# A minibinder for the C-terminal domain of rat glutathione S-transferase alpha-5

The binder covers a mostly helical surface on the C-terminal domain of rat glutathione S-transferase alpha-5. On one side of this surface, a helix presents leucines and tyrosines. On the other, valines and a phenylalanine form a second nonpolar patch, with charged residues between and around the two. The binder has 63 residues, arranged as two helices joined by a loop.

Target sequence: DMKERALIDMYAEGVADLELMVLYYPYMPPGEKEASLAKIKDKARNRYFPAYEKVLKSHGQDYLVGNKLSRADVSLVELLYHVEEMDPGIVDNFPLLKALRTRVSNLPTVKKFLQPGSQRKPF

Starting binder: MTYEEILDDLIDRFMPGYSLTYFLLENDPSVEWGDPKEEVRRDYPRLEKLAAEILKRIEKQNQ

Predicted starting complex, target first:
């Protein structure tokens, strides 16, 4: 579905906006890391996560687009994992994101990815 | 650090082998995806640009 594909792409682009800041963070100079971290947390808490929470609330379905797991959901949950490493309590403010994270995290392939000793690289 | 080292690190974190998105693309046929080639085509230039920005920042700090 062209409309669903467009929404998936749009939501994934929004995730990428913040994810690139997260990806840049380890390379920040020591004197700028605290400010960078604070900015990432602020954008997540006040702009990005509220927007995705609203999407889920707007249709009441389990996933962002088409009532099925898509690339948009996976990228969002990956962002949640990264931001939670920076701010462990942040997702508690977003019950629908928290449910999505749990839902995706419980997939057998995701459990495999998250196992200790996997190829996953923490931030 | 060289540009290539930075870019390799970004690829490792964001693309095959280390990211959840690419891991599921390779390992979970139940997930409905767009075209995997389109994913790479979209992501790679972003990582190239970011790597260049990181290198420029590091070189400026070392002056």
């Amino acid at each position: 579905d062209m409309k669903e594909r467009a929404l998936i792409d749009m939501y994934a682009e929004g995730v990428a906006d913040l994810e690139l800041m997260v990806l840049y963070y380890p390379y920040m100079p020591p004197g700028e890391k605290e400010a960078s971290l604070a900015k990432i947390k602020d954008k997540a808490r006040n702009r990005y996560f509220p927007a995705y929470e609203k999407v889920l609330k707007s249709h009441g379905q389990d996933y962002l687009v088409g009532n099925k797991l898509s690339r948009a959901d996976v990228s969002l949950v990956e962002l949640l994992y990264h931001v939670e490493e920076m701010d462990p309590g942040i997702v508690d403010n977003f019950p629908l994101l928290k449910a999505l994270r749990t839902r995706v995290s419980n997939l057998p392939t995701v459990k495999k990815f998250l196992q200790p000793g996997s190829q996953r690289k923490p931030f | 650090m060289t540009y290539e080292e930075i870019l390799d690190d970004l690829i490792d974190r964001f693309m095959p082998g280390y990211s959840l998105t690419y891991f599921l693309l390779e390992n979970d046929p139940s997930v409905e995806w767009g075209d995997p080639k389109e994913e790479v085509r979209r992501d790679y230039p972003r990582l190239e640009k970011l790597a260049a920005e990181i290198l420029k920042r590091i070189e400026k700090q070392n002056q």

All structures and outcomes here are computed rather than measured, with each effect judged by comparing predicted interfaces. Every variant is built on the working design, the best sequence up to that point.

## The connecting loop and the charged contacts

The first variant combines E32Q and R46Y. Binder Glu32, in the loop, forms a salt bridge with target Lys68, and binder Arg46, in helix 2, forms one with target Glu13. The calculation disfavors the pair. The binder can no longer be placed with confidence, so no new contacts can be read. Losing both charge pairings is a plausible cause, though the swaps cannot be judged separately.

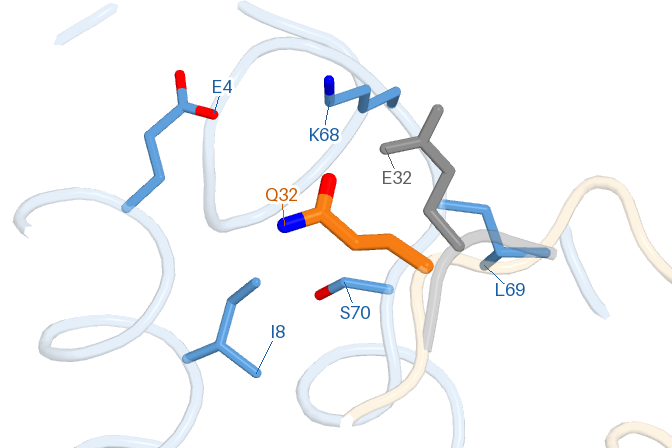
The E32Q swap, with the old side chain in gray, the new one in orange, and target residues including Lys68, Leu69 and Ser70 in blue. In every panel, a dashed line is a polar contact in that particular model; the text follows the consensus of the predictions, so the two can differ.

Next come Y18K and E39Y. Binder Tyr18, in helix 1, brushes target Glu78, Phe113 and Gln119 through Lys121, while binder Glu39, in helix 2, makes a salt bridge with target Arg71. The calculation shows no real preference, and the starting design stays. Binder Lys18 only grazes target Phe113, and binder Tyr39 still lies against target Arg71. New loop packing on target Ser70 may offset the lost bridge.

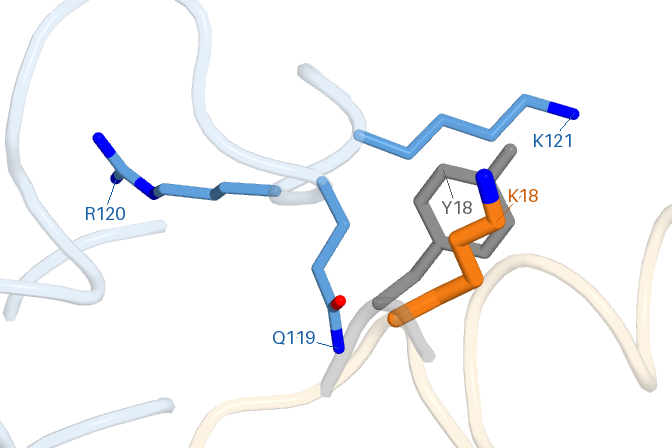
Y18K beside target Gln119, Arg120 and Lys121.

## The helix ends and the nonpolar patches

R57L and Q61E alter the end of helix 2, where binder Arg57 pairs with target Glu32 and binder Gln61 rests on target Pro29. This variant is neither favored nor disfavored, and it is set aside. Binder Leu57 packs against target Tyr24, Met28 and Pro29, but binder Glu61 brings a negative charge near target Glu32. The added packing and the poorer charge balance may cancel.

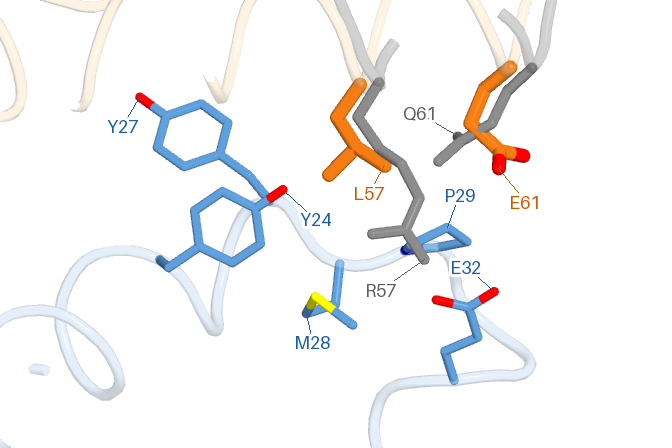
R57L and Q61E with target Tyr24, Tyr27, Met28, Pro29 and Glu32.

F23Y adds a hydroxyl to a helix 1 ring that lies against target Lys112 and Phe113, and K56E reverses a helix 2 charge with no lasting target contact. The calculation rates the variant about level with the working design, so neither swap is kept. Binder Tyr23 stays on target Phe113 and trades target Lys112 for Gln119, which suggests that either ring can serve here.

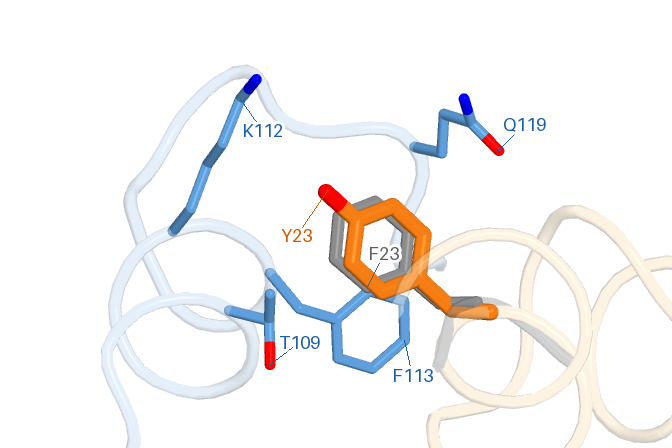
F23Y among target Thr109, Lys112, Phe113 and Gln119.

Another variant joins G17M and Y18A in helix 1 with R57L. Binder Gly17 just reaches target Gln119, binder Tyr18 makes only light contacts, and binder Arg57 has its bridge to target Glu32. The calculation favors this combination, which becomes the working design. Binder Leu57 settles against target Tyr24, Tyr27 and Met28, while binder Met17 and Ala18 merely skim target Glu78. Binder Arg13 gains a hydrogen bond to the backbone of target Leu23, and binder Leu50 and Ile58 add packing. The binder seems better seated on the tyrosine-bearing helix, but no single swap can take the credit.

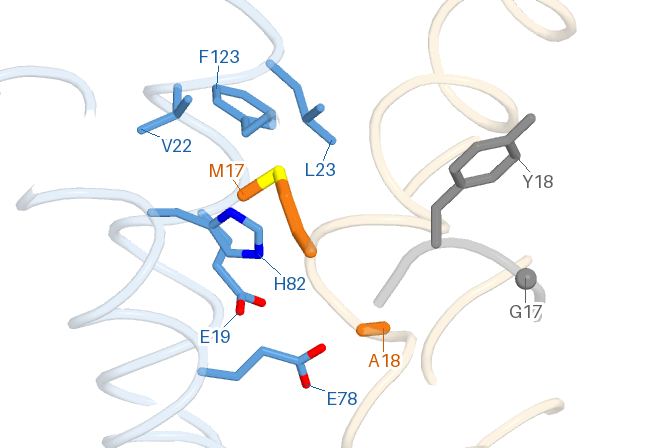
G17M and Y18A near target Glu19, Val22, Leu23, Glu78 and His82, with the old binder laid onto the new pose.

## Around the target's tyrosine-bearing helix

R42P and L50V both fall in helix 2. Binder Arg42 sits near the like charge of target Arg71, and binder Leu50 covers target Leu20, Leu23 and Tyr24. The variant is disfavored by the calculation. The binder's shorter Val50 no longer reaches target Leu23, its Pro42 has no stable contact, and its Arg13 also lets go of that leucine. Reduced reach and a proline straining the helix could both contribute.

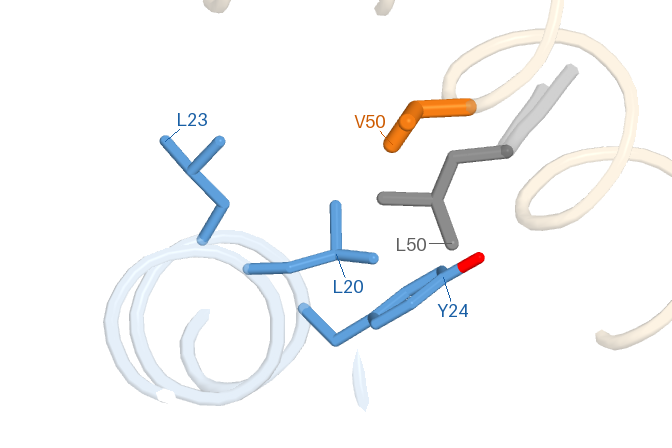
L50V facing target Leu20, Leu23 and Tyr24.

R13V replaces the helix 1 arginine that packs against target Leu23 and bonds to its backbone, while L57F enlarges the leucine on target Tyr24, Tyr27 and Met28. The calculation strongly disfavors the result and gives no reliable placement. A valine side chain cannot make arginine's hydrogen bond, and phenylalanine may crowd its site, but their shares of the loss are unknown.

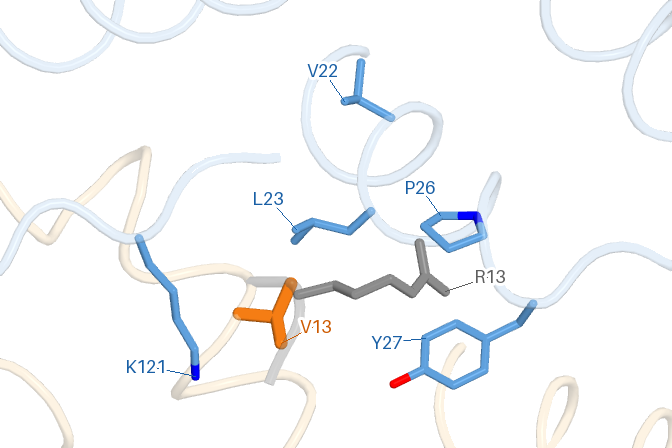
R13V with target Val22, Leu23, Pro26, Tyr27 and Lys121.

F14Y and D28E change binder Phe14, which leans from helix 1 onto target Leu23, and binder Asp28, which hydrogen-bonds from the loop to target Thr109. The calculation is essentially indifferent, and the working design stands. The new tyrosine keeps the packing and the new glutamate keeps the hydrogen bond, probably because each retains the chemistry of the residue it replaces.

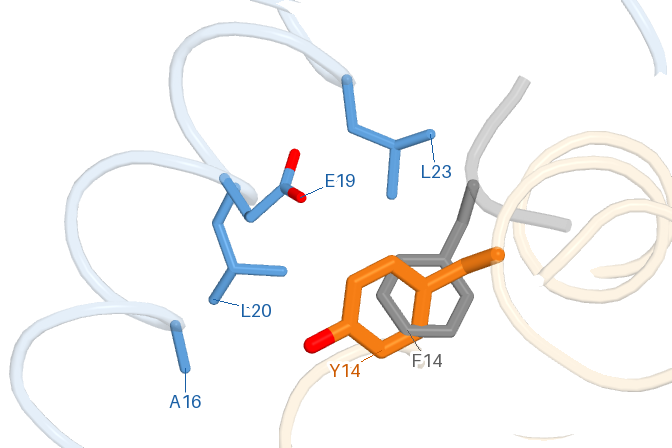
F14Y next to target Ala16, Glu19, Leu20 and Leu23.

## The center of the site and its flanks

M17Y, R42N and I54M arrive together. Binder Met17 lightly touches target Glu78, binder Arg42 lies near target Arg71, and binder Ile54 packs from helix 2 against target Tyr24 and Tyr27. This set is heavily disfavored, and the predicted complex is too uncertain to supply contacts. A rigid ring at binder position 17 or a more flexible chain at 54 might fit poorly, but that is conjecture.

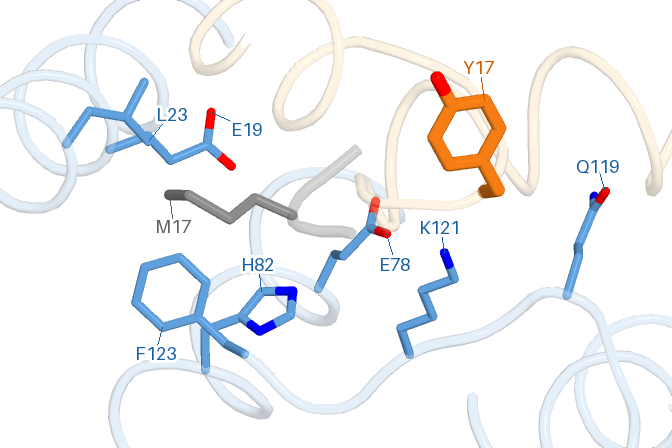
M17Y near target Glu19, Leu23, Glu78 and His82, with the variant laid onto the earlier design's pose.

S19E, V31F and L47V span helix 1, the loop and helix 2. Binder Ser19 grazes target Glu78 and Phe113, binder Val31 has no consistent partner, and binder Leu47 just meets target Leu20 and Leu23. The calculation disfavors them by a wide margin, and no dependable pose emerges. Repulsion between binder Glu19 and target Glu78 is one possible reason.

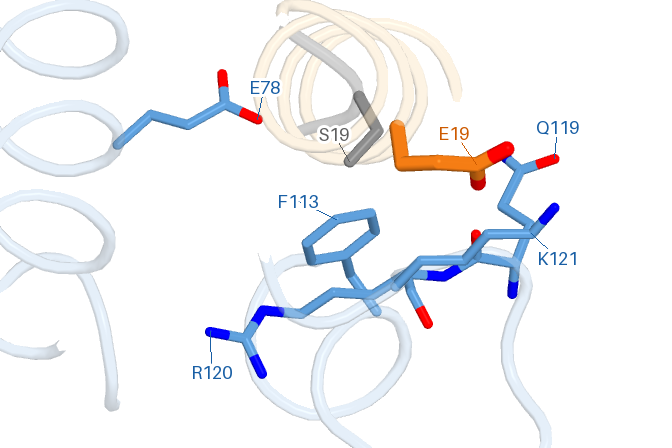
S19E near target Glu78, Phe113 and Gln119, with the variant overlaid on the earlier design's pose.

M17G restores glycine where methionine skims target Glu78, and V31I lengthens the loop valine that lacks a steady contact. The pair is disfavored by the calculation. Binder Gly17 faintly touches target Phe113 and Gln119, and binder Ile31 brushes target Leu69. The binder loses the Arg13 hydrogen bond and the extra Leu50 and Ile58 packing that appeared when Met17 came in. Methionine may therefore help seat the binder, although the loop swap clouds the comparison.

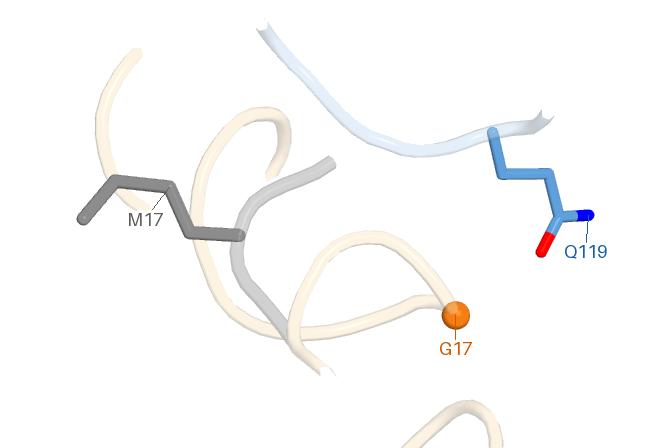
M17G beside target Gln119, with the old binder overlaid on the new pose.

P45E and E53K change two helix 2 residues, neither in regular contact with the target. The calculation strongly favors this variant, and both swaps enter the working design. Binder Lys53 lies against target Tyr24, while binder Glu45 finds no steady partner. Binder Arg42 gains a salt bridge to target Asp9, and binder Arg46 gives up its bridge to target Glu13 and packs against target Ala16. Lysine's long, positively charged chain suits an aromatic ring, and removing proline may regularize the helix. Either or both could explain the gain.

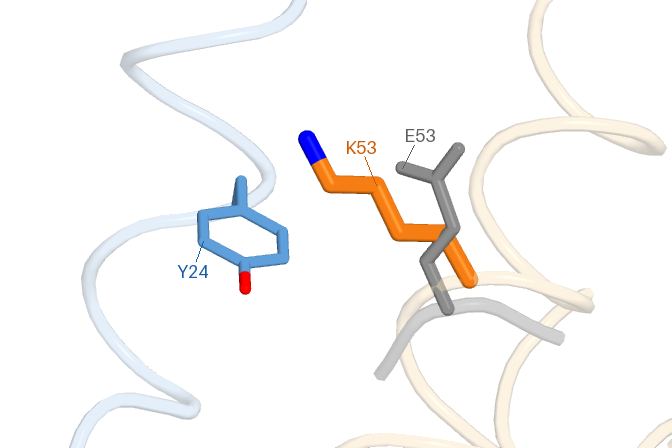
E53K alongside target Tyr24.

## Along helix 1

S19F and W33Y replace binder Ser19, now in a backbone hydrogen bond with target Glu78, and binder Trp33, a loop residue that brushes target Arg5 and Arg71. The variant is sharply disfavored. The binder shifts on the surface: its Tyr33 packs against target Arg71, but its Phe19 holds no contact and its Pro16 loses a backbone hydrogen bond to target His82. Together with the S19E variant, this suggests that binder position 19 needs a small residue, though neither variant isolates it.

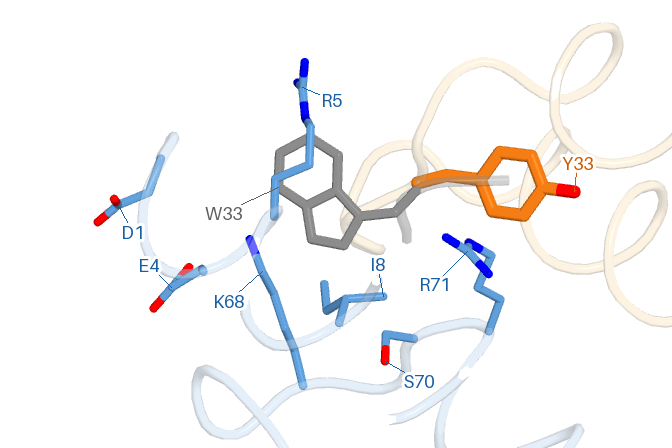
W33Y among target Arg5, Ile8, Lys68, Ser70 and Arg71.

I6W, I11E and M15W all lie in helix 1. Binder Ile6 grazes target Tyr27, binder Ile11 rests on target Phe123, and binder Met15 lies across target Lys121, Pro122 and Phe123. The calculation strongly disfavors the trio. Binder Trp6 does pack against target Tyr27, but binder Glu11 and Trp15 have no stable target contact. Giving up the nonpolar packing on the target's C-terminal tail likely outweighs that addition.

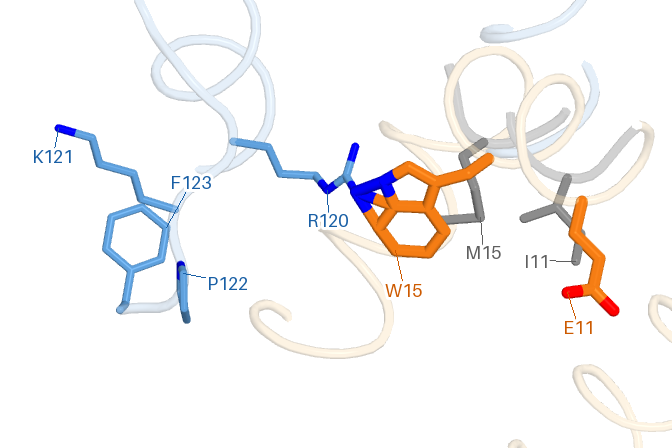
M15W and I11E with target Arg120, Lys121, Pro122 and Phe123.

## The edges of the interface

N27Y changes a residue at the end of helix 1 that just reaches target Thr109, and L57Y changes the leucine on target Tyr24 and Tyr27. This pair is disfavored by the calculation. The binder's new Tyr27 finds no lasting partner, and its Tyr57 leaves the target tyrosines for target Pro29, which binder Gln61 no longer touches. As with L57F, a ring may fit less well than leucine, though each came with another swap.

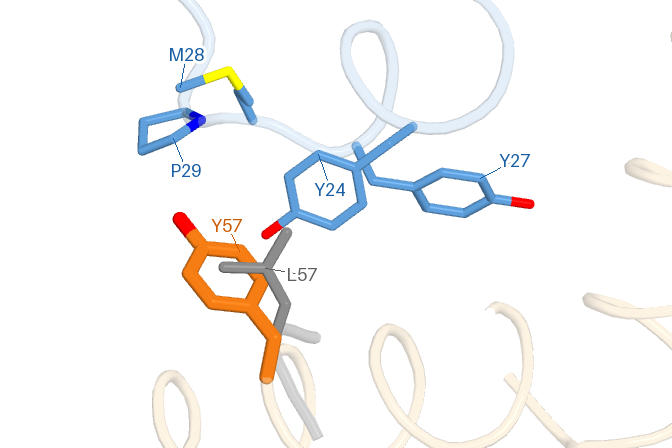
L57Y with target Tyr24, Tyr27, Met28 and Pro29.

L10Y and D12Y put two tyrosines into helix 1, where binder Leu10 packs against target Leu23 and binder Asp12 has no regular contact. The calculation heavily disfavors the variant and cannot place it with confidence. Crowding at target Leu23 is plausible, but there are no contacts to confirm it.

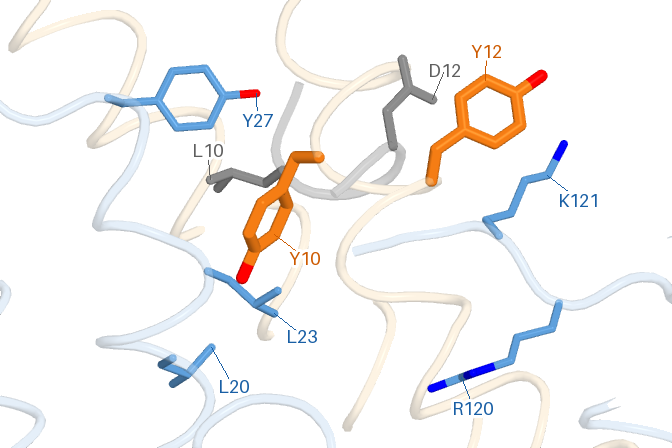
L10Y and D12Y near target Leu20, Leu23, Tyr27, Arg120 and Lys121.

M1V shortens the binder's first residue, which rests on target Tyr27, and L25M replaces a helix 1 leucine with no steady target contact. The pair is favored by the calculation and carried into the working design. Binder Val1 lets go of the target, binder Met25 only grazes target Arg71, and binder Trp33 gains packing against target Val74. Binder Glu39 also moves near the like charge of target Asp9. These mixed changes do not clearly explain the gain.

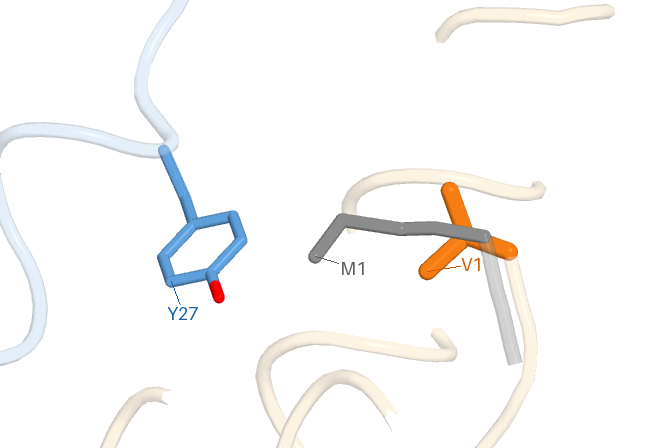
M1V beside target Tyr27.

E32P and Q61E act on the loop and the end of helix 2. Binder Glu32 pairs with target Lys68, packs against target Ser70, and makes backbone-to-backbone hydrogen bonds with target Leu69 and Arg71. Binder Gln61 bonds to the backbone of target Tyr27 and rests on target Pro29. The calculation disfavors the variant. Binder Pro32 only brushes target Leu69, and binder Glu61 keeps its packing but loses its hydrogen bond. Missing donors are a likely reason, since proline has no backbone NH and glutamate no side-chain amide.

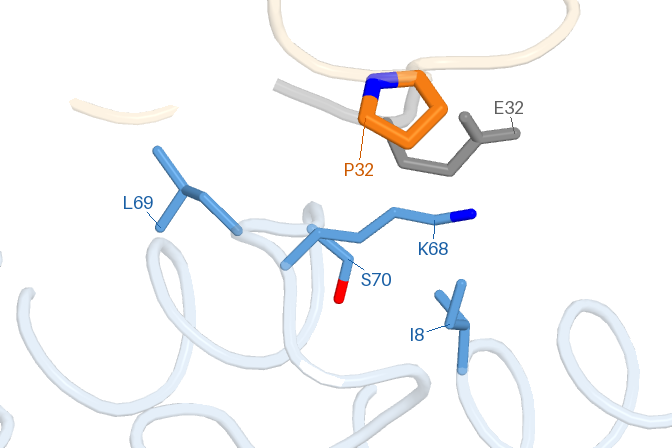
E32P with target Ile8, Lys68, Leu69 and Ser70.

## The whole interface

The best design of the series carries M1V, G17M, Y18A, L25M, P45E, E53K and R57L, and the calculation strongly favors it over the start.

Final binder: VTYEEILDDLIDRFMPMASLTYFLMENDPSVEWGDPKEEVRRDYERLEKLAAKILKLIEKQNQ

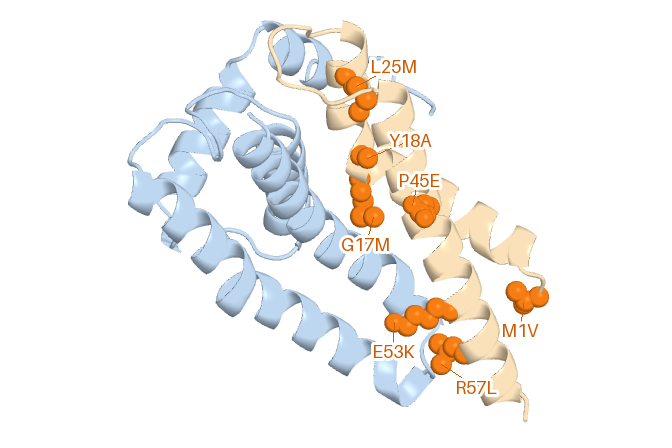
The final complex, with the target in pale blue, the binder in pale orange, and the side chains that differ from the start as orange spheres.

The predictions favor broad nonpolar coverage of target Leu20, Leu23, Tyr24 and Tyr27. The binder supplies it with Leu10, Met17, Leu50, Ile54, Leu57 and Ile58, an aromatic ring at position 14, and the long chain of Lys53. Hydrogen bonds from binder Asp9, Arg13 and Gln61 border this patch.

Across the site, binder Leu20, Leu24 and a ring at position 23 cover target Val74, Val110 and Phe113, while the binder's small Ser19 and Thr21 bond to target Glu78. The favored designs keep binder Glu32, whose backbone pairs with the target's and whose charge meets target Lys68. In the final model, binder Glu39 and Asp43 pair with target Arg71, and binder Arg42 and Arg46 with target Asp9 and Glu13.

Because the swaps come in groups, warnings about single binder positions are inferences. The predictions lean against proline in helix 2 or at position 32, bulk or negative charge at 19, tyrosine at 10 or 17, rings at 57, shorter side chains at 13, 17 or 50, and loss of the packing at 11 and 15. They favor unbroken helices, well-fitted aliphatic side chains on the target's leucines and tyrosines, and matching polar groups around them.